Side chain substitutions in a minibinder against nitrogen regulatory protein P-II

A phenylalanine at the end of a helix marks this site on the target, nitrogen regulatory protein P-II. Around it lie exposed backbone groups, a neighboring helix bearing aspartates, and several arginines.

Target sequence: MKLVTAVLPPHRVPDVMRALQSFGVRGVTVTEVQGYTPKRVRVEIYRGAEYRVDLSPRLRLDVLTLDFDAADLVRVIRAAGARGTGGGVVWVTPVEEVVRIRTRERGPDAV

The starting binder, a helical design of 82 residues: SKKKRKEIRKLRRQIKAVIKKLVRDIPDVNKSRLGYLRRKLKGQRHFEDIDILIHLMKKLLKYAKKFLKEEKARDKKKKKNN

Co-folded model of the target and the binder:
Amino acid sequence: MKLVTAVLPPHRVPDVMRALQSFGVRGVTVTEVQGYTPKRVRVEIYRGAEYRVDLSPRLRLDVLTLDFDAADLVRVIRAAGARGTGGGVVWVTPVEEVVRIRTRERGPDAV
Amino acid sequence: SKKKRKEIRKLRRQIKAVIKKLVRDIPDVNKSRLGYLRRKLKGQRHFEDIDILIHLMKKLLKYAKKFLKEEKARDKKKKKNN
Repeated sequence: MKLVTAVLPPHRVPDVMRALQSFGVRGVTVTEVQGYTPKRVRVEIYRGAEYRVDLSPRLRLDVLTLDFDAADLVRVIRAAGARGTGGGVVWVTPVEEVVRIRTRERGPDAV
Repeated sequence: SKKKRKEIRKLRRQIKAVIKKLVRDIPDVNKSRLGYLRRKLKGQRHFEDIDILIHLMKKLLKYAKKFLKEEKARDKKKKKNN
């Protein structure tokens, strides 16, 4: 089992969500996150006091998948997320065990 | 492209045929694997990048054929032991 995670600008997420639906994923977890995006900061107390540190809103998408699907899912997410100027990152994490709470199905049967 | 859309329709028919055999011929088919196969086929009807769609459907057909082969072997062993 793998966890495929993507962190994307919010405006790219609708295209990625359509691609995930066409891929046939069972579910997607969406988490609102902030990314630190350093800007040039003048050395001034008002601005250098870090009140103006820009956090960029991002959406984190998490998809549990079979090992069979993980590489294709990364390809699909990258292609859908890269339209126009690119931004974001996708990665894969191994998952030791998955249990579906309602049915107690385990591993591949739980996705 | 008209040729690639014909290939997609052919692949869909082949996958549907495998699903039909699974449902018809395997009384205790693995429901989770059948659900996965059906979900993937339903989702892969409308994909903006046609080349990716063809690739995914070819992989899904291979999965479906392997699933049918495994289920037939399991069912045959079960019937022999009864």

The binder's second and third helices and the loop between them covered the region around target Phe23. Each trial made one substitution in the reference, meaning the best design so far. All structures were predicted, and every effect on binding was judged from a computed interface rather than measured.

The first trial was K59L, in the binder's third helix. Lys59 lay against target Phe68 and Asp72, with a hydrogen bond to the Phe68 backbone and a salt bridge to Asp72. The variant was a far poorer predicted binder. It could not be placed reliably on the target, so there were no new contacts to inspect. Leucine cannot make lysine's polar interactions, but this result alone did not establish their loss as the cause.

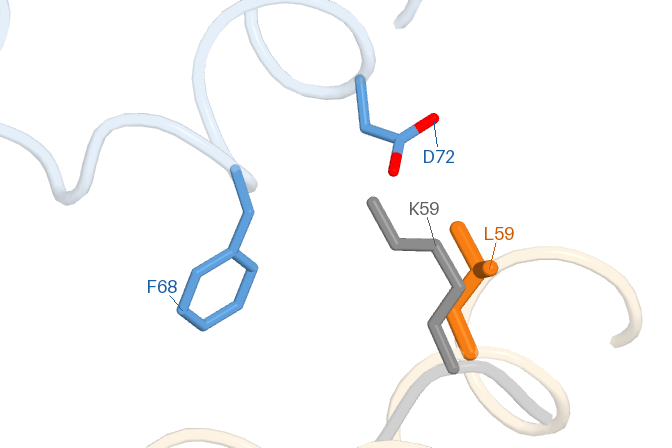
K59L beside target Phe68 and Asp72, with the old side chain in gray, the new one in orange and target residues in blue. The close-ups each come from a single predicted structure, whose polar contacts are dashed; only those that persist from model to model count as bonds in the text.

One helical turn away, H55V replaced a histidine that hydrogen bonded to target Asp72. Predicted affinity stayed about level, and the reference was kept. Valine only grazed target Arg75, while binder Arg39 stopped packing against target Gly24 and binder Lys59 lost its backbone hydrogen bond. The histidine's bond appeared to be dispensable.

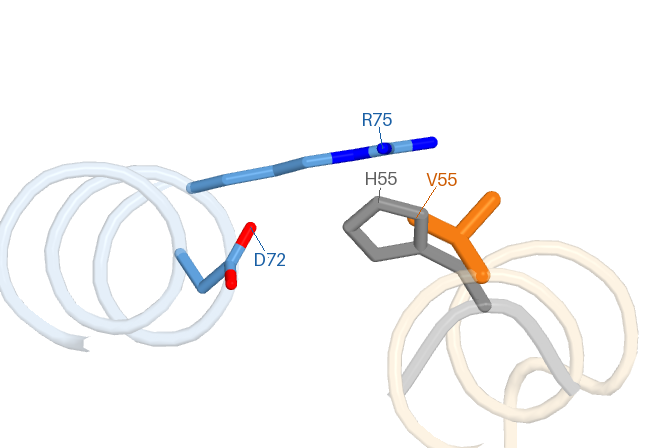
H55V with target Asp72 and Arg75.

S32Y changed a serine in the second helix that hydrogen bonded to target Glu105 and rested against Asp109. This was expected to reduce affinity sharply. No dependable bound arrangement emerged. A plausible reading is that a large aromatic ring did not fit where the small hydroxyl group had approached the target.

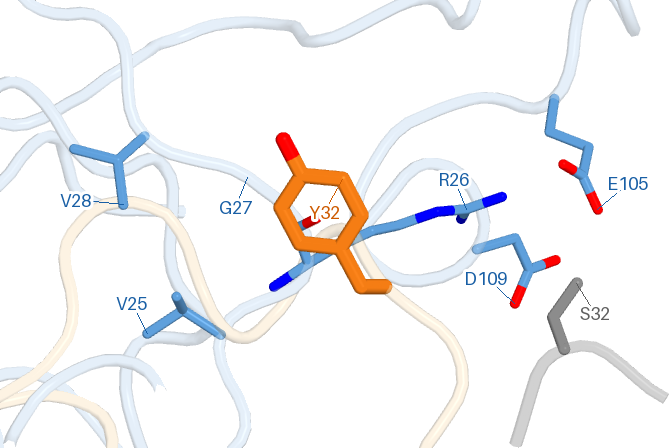
S32Y laid onto the earlier design's pose, with target Val25 through Val28, Glu105 and Asp109.

At the end of the second helix, G43S added a side chain to a glycine that only brushed target Gln21 and Ser22. The result was a better predicted binder and became the reference. Ser43 sat against target Ser22 and hydrogen bonded to the backbone of Ser22 and Gly24, although binder Arg39 lost its packing with Gly24. The hydroxyl may have helped by satisfying exposed backbone groups, and replacing a flexible glycine may also have steadied the binder's helix.

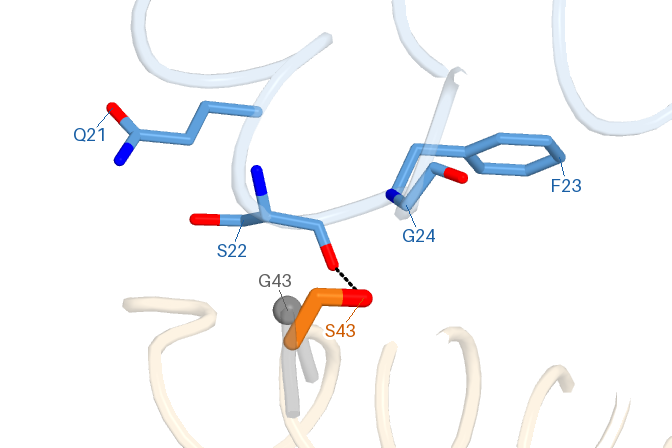
G43S with target Gln21, Ser22, Phe23 and Gly24.

F47L altered the binder's loop, where Phe47 nestled against target Ser22, Phe23 and Val76. The substitution was expected to reduce affinity. Leucine retained only the Ser22 contact, and binder Ser43 lost its hydrogen bonds to the target backbone. New contacts between binder His55 and target Arg75 did not make up the difference. The shorter, branched side chain probably fitted this hydrophobic patch less well.

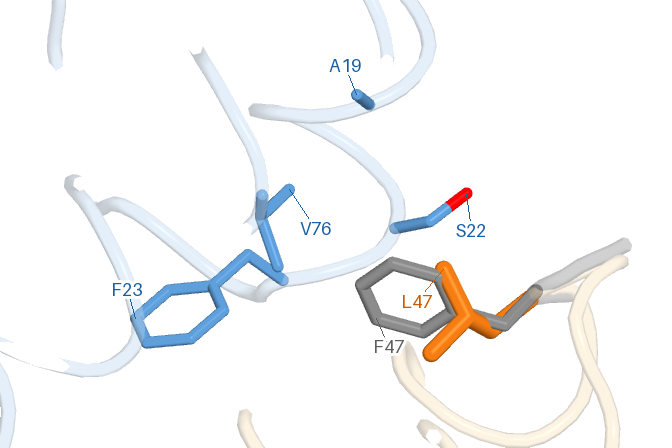
F47L with target Ala19, Ser22, Phe23 and Val76.

Next came K40Q in the second helix. In the reference, Lys40 touched target Gly24 and formed a salt bridge with Asp69. There was little predicted difference, so the substitution was not adopted. Glutamine kept the Gly24 contact and hydrogen bonded to its backbone, and binder Arg39 gained a bond to the backbone of target Val111. Binder Tyr36 and Ser43 each lost some contact. Either the gains and losses balanced, or the salt bridge from this position was worth little.

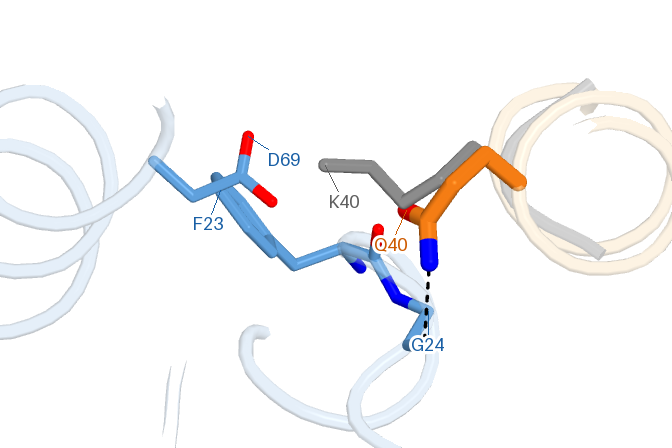
K40Q with target Phe23, Gly24 and Asp69.

L56H replaced a leucine in the third helix that packed against target Phe23 and Asp72. Predicted affinity fell steeply, and the complex could not be modelled with confidence. A polar, rigid imidazole was presumably a poor substitute for an aliphatic group beside the target's phenyl ring.

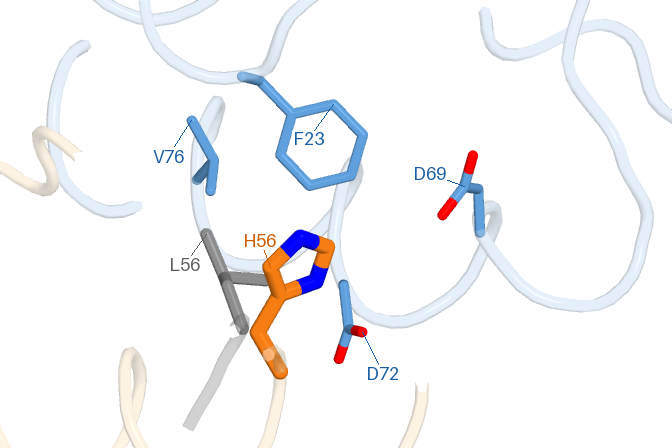
L56H with target Phe23, Asp69, Asp72 and Val76.

In the second helix, Y36M exchanged a tyrosine that lay across target Leu66 and Asp69 and hydrogen bonded to the aspartate. This gave a poorer predicted binder. Methionine made only glancing contact with target Leu66 and Val111. Tyrosine likely suited this mixed surface by offering both a ring for packing and a hydroxyl for the carboxylate.

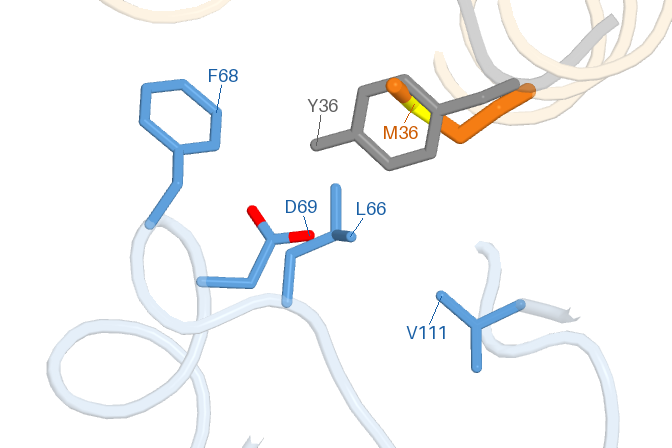
Y36M with target Leu66, Phe68, Asp69 and Val111.

K59E reversed the charge of the binder lysine that contacted target Phe68 and paired with Asp72. Affinity was expected to remain about the same, and the reference stood. Glutamate sat near the like charge of Asp72 without any of the lysine's interactions, and binder Ser43 lost its contacts too. A missing salt bridge therefore could hardly account for the K59L result. The position may simply prefer a polar residue, but the contacts did not explain the difference.

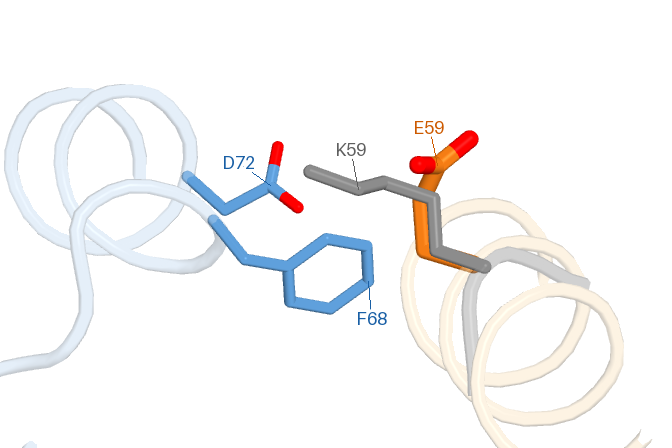
K59E with target Phe68 and Asp72.

L56Y put a tyrosine in place of the binder leucine lying against target Phe23 and Asp72. A large loss of affinity was predicted, with no trustworthy placement of the binder. Aromatic rings often pack well together, but there may have been too little room here for one.

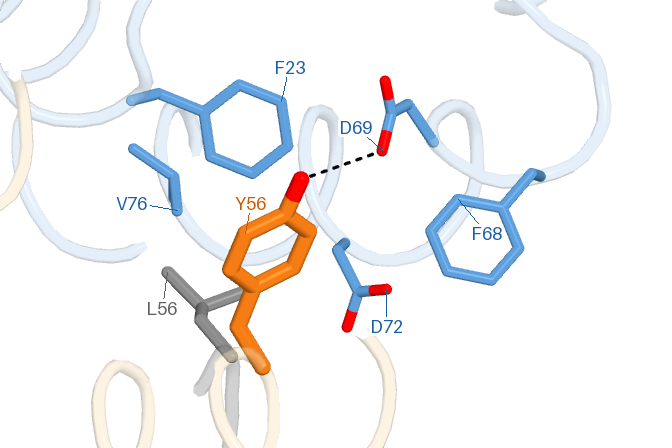
L56Y with target Phe23, Phe68, Asp69, Asp72 and Val76.

S43T added a methyl group to the binder serine that touched target Ser22 and bonded to the backbone of Ser22 and Gly24. The variant was a comparable predicted binder, so serine stayed. Threonine preserved those hydrogen bonds and shifted its packing to Gly24, while binder Ser32 lost its bond to target Glu105. Either small hydroxyl side chain seemed acceptable.

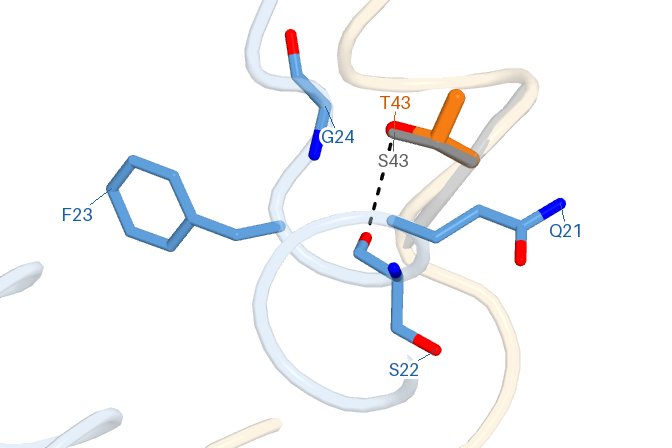
S43T with target Gln21, Ser22, Phe23 and Gly24.

With L56K, a positive charge took the place of the leucine contacting target Phe23 and Asp72. This was expected to reduce affinity greatly. Although lysine could in principle pair with Asp72, no reliable complex was obtained. Together with the histidine and tyrosine results, this suggested that binder position 56 needed a nonpolar side chain of about leucine's size.

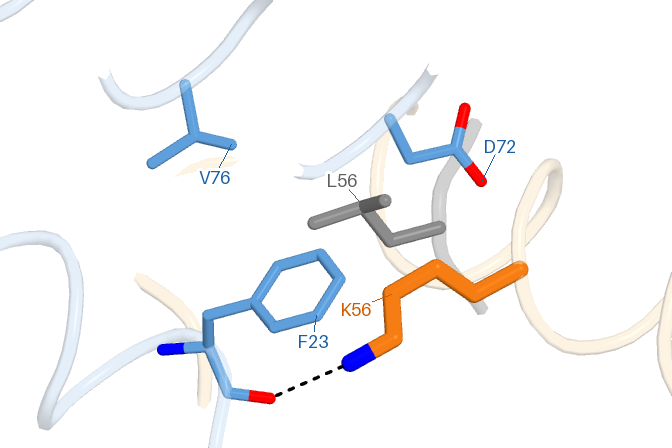
L56K with target Phe23, Asp72 and Val76.

F47M returned to the loop phenylalanine that touched target Ser22, Phe23 and Val76. Predicted binding was essentially unchanged, and Phe47 was retained. Like leucine, methionine packed only against Ser22, and binder Ser43 again lost its hydrogen bonds. This time, however, the backbone of binder His46 gained a bond to target Ser22. Flexible methionine may have let the loop settle in a way that leucine did not, so an aromatic ring was apparently not essential.

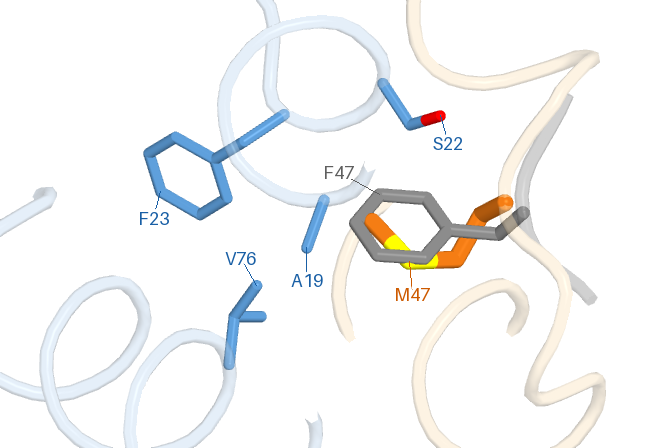
F47M with target Ala19, Ser22, Phe23 and Val76.

K40M removed the charge from the binder residue that touched target Gly24 and paired with Asp69. The substitution was expected to enhance affinity, and it joined G43S in the reference. Met40 packed against target Phe23 as well as Gly24. The salt bridge was gone, as were the contacts of binder Ser43. Since glutamine had also removed the charge without a benefit, the gain probably came from nonpolar contact with Phe23.

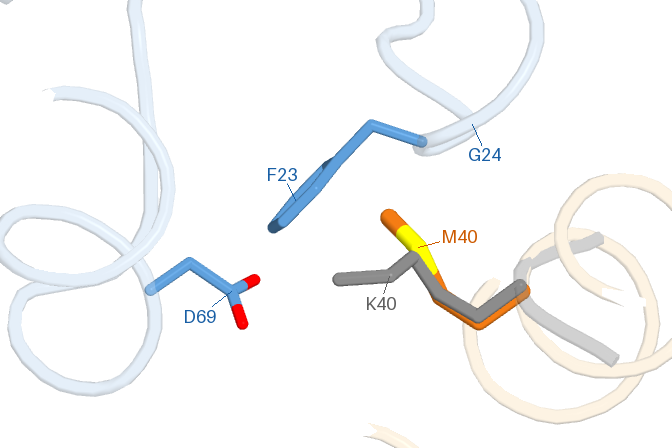
K40M with target Phe23, Gly24 and Asp69.

Q44R changed the binder's loop. In the new reference, Gln44 shared a backbone-to-backbone hydrogen bond with target Ser22, bonded to the backbone of Phe23 and packed against that residue. The variant was a far better predicted binder and was carried forward. Arg44 kept all of these interactions and added a salt bridge to target Asp69. The backbone of binder His46 also bonded to target Ser22, and binder Glu48 gained packing with target Arg83. Arginine seemed to have the length to lie along Phe23 and still reach the aspartate that binder Lys40 had previously engaged.

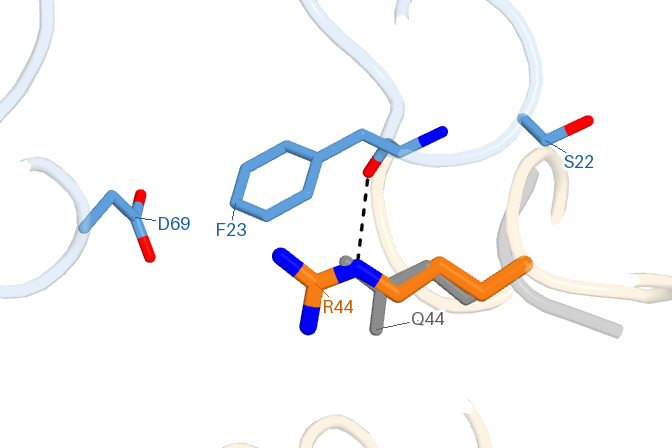
Q44R with target Ser22, Phe23 and Asp69.

Farther along the loop, E48W replaced a glutamate that lay against target Arg83 and formed a salt bridge with it. No clear change in affinity was expected, and the reference was kept. Tryptophan spread over target Ala19, Ala79, Ala80 and Arg83, but the glutamate's salt bridge disappeared, along with the one between binder Arg44 and target Asp69. Broader packing may have roughly offset the lost charge pairs.

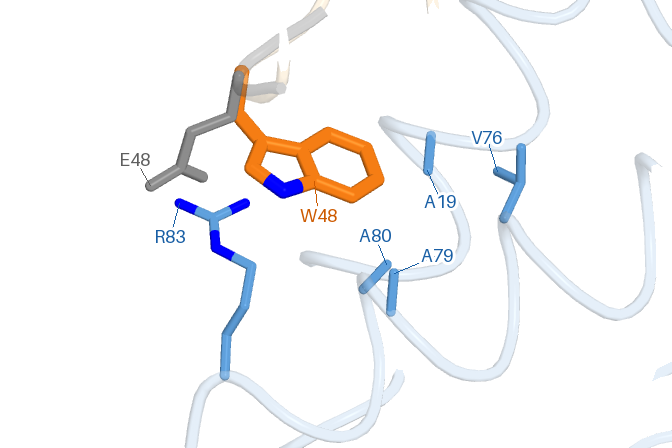
E48W with target Ala19, Val76, Ala79, Ala80 and Arg83.

R44W substituted the binder arginine that engaged target Ser22, Phe23 and Asp69. It produced a much poorer predicted binder. Tryptophan still packed against Phe23 and bonded to its backbone, but lost the Ser22 bond and the salt bridge. Elsewhere, binder Ser32 switched its hydrogen bond from target Glu105 to Asp109, binder Arg39 lost its bond to target Gly24, and the third helix gained some packing. Contact with Phe23 was evidently not enough, and the bulky indole may have shifted the wider interface.

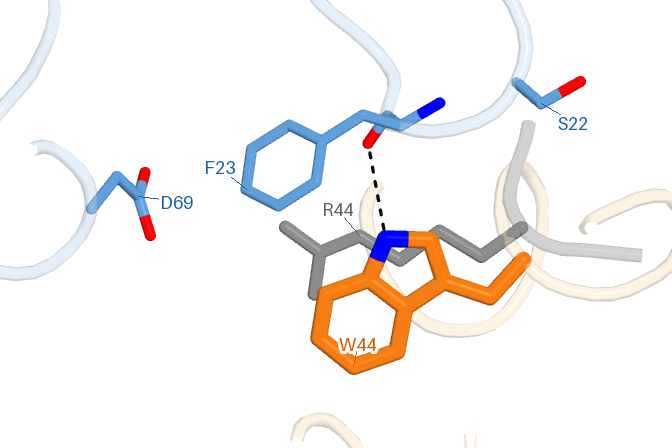
R44W with target Ser22, Phe23 and Asp69.

H46G removed the side chain of a loop histidine whose backbone hydrogen bonded to target Ser22. Predicted affinity hardly moved, so histidine remained. Glycine made only faint contact with Ser22, and binder Tyr36 lost its packing against target Asp69. The histidine had interacted through its main chain, which may be why its ring was expendable.

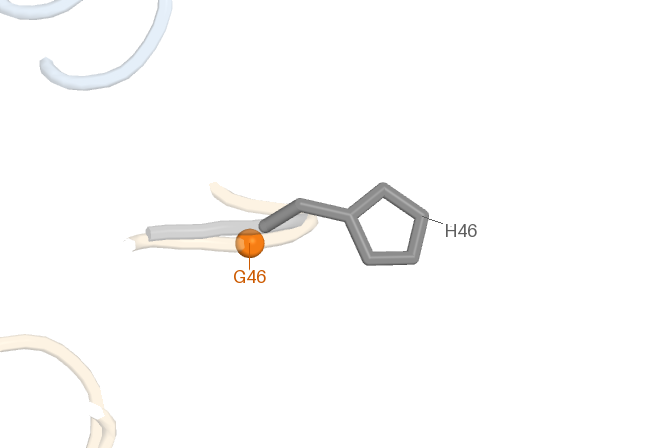
H46G in the binder, with no target residue near enough to be drawn.

The best design overall carried G43S, K40M and Q44R. It was a far better predicted binder than the starting design, and its interface was modelled with confidence.

Final sequence: SKKKRKEIRKLRRQIKAVIKKLVRDIPDVNKSRLGYLRRMLKSRRHFEDIDILIHLMKKLLKYAKKFLKEEKARDKKKKKNN

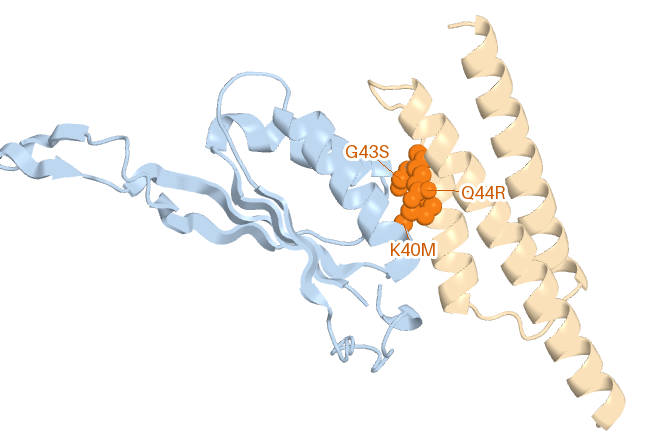
The whole final complex, with the target in pale blue, the binder in pale orange and the side chains from K40M, G43S and Q44R as orange spheres.

The predictions favored a binder that surrounded target Phe23 with well-fitting nonpolar surface and met the nearby backbone and acidic groups with polar partners. On the binder, that meant leucine at 56, methionine at 40, and phenylalanine or methionine at 47. Arginine at 44 gave the largest predicted gain, combining contact with Phe23, hydrogen bonds to the target backbone and a salt bridge to target Asp69. Tyrosine at binder position 36 and a small serine at 32 were each preferred to the one alternative tried. Serine or threonine suited position 43, although the serine's direct contacts did not persist in the final model.

The predictions argued against polar or larger residues at binder position 56, tyrosine at 32, tryptophan at 44, methionine at 36, and leucine at 47 or 59. Positions 46, 48 and 55 tolerated the substitutions tried, and 59 accepted either charge. Salt bridges from positions 40, 48 and 59 could be given up with a suitable replacement, so the features most worth preserving appeared to be the close fit around target Phe23 and the reach of binder Arg44 to target Asp69.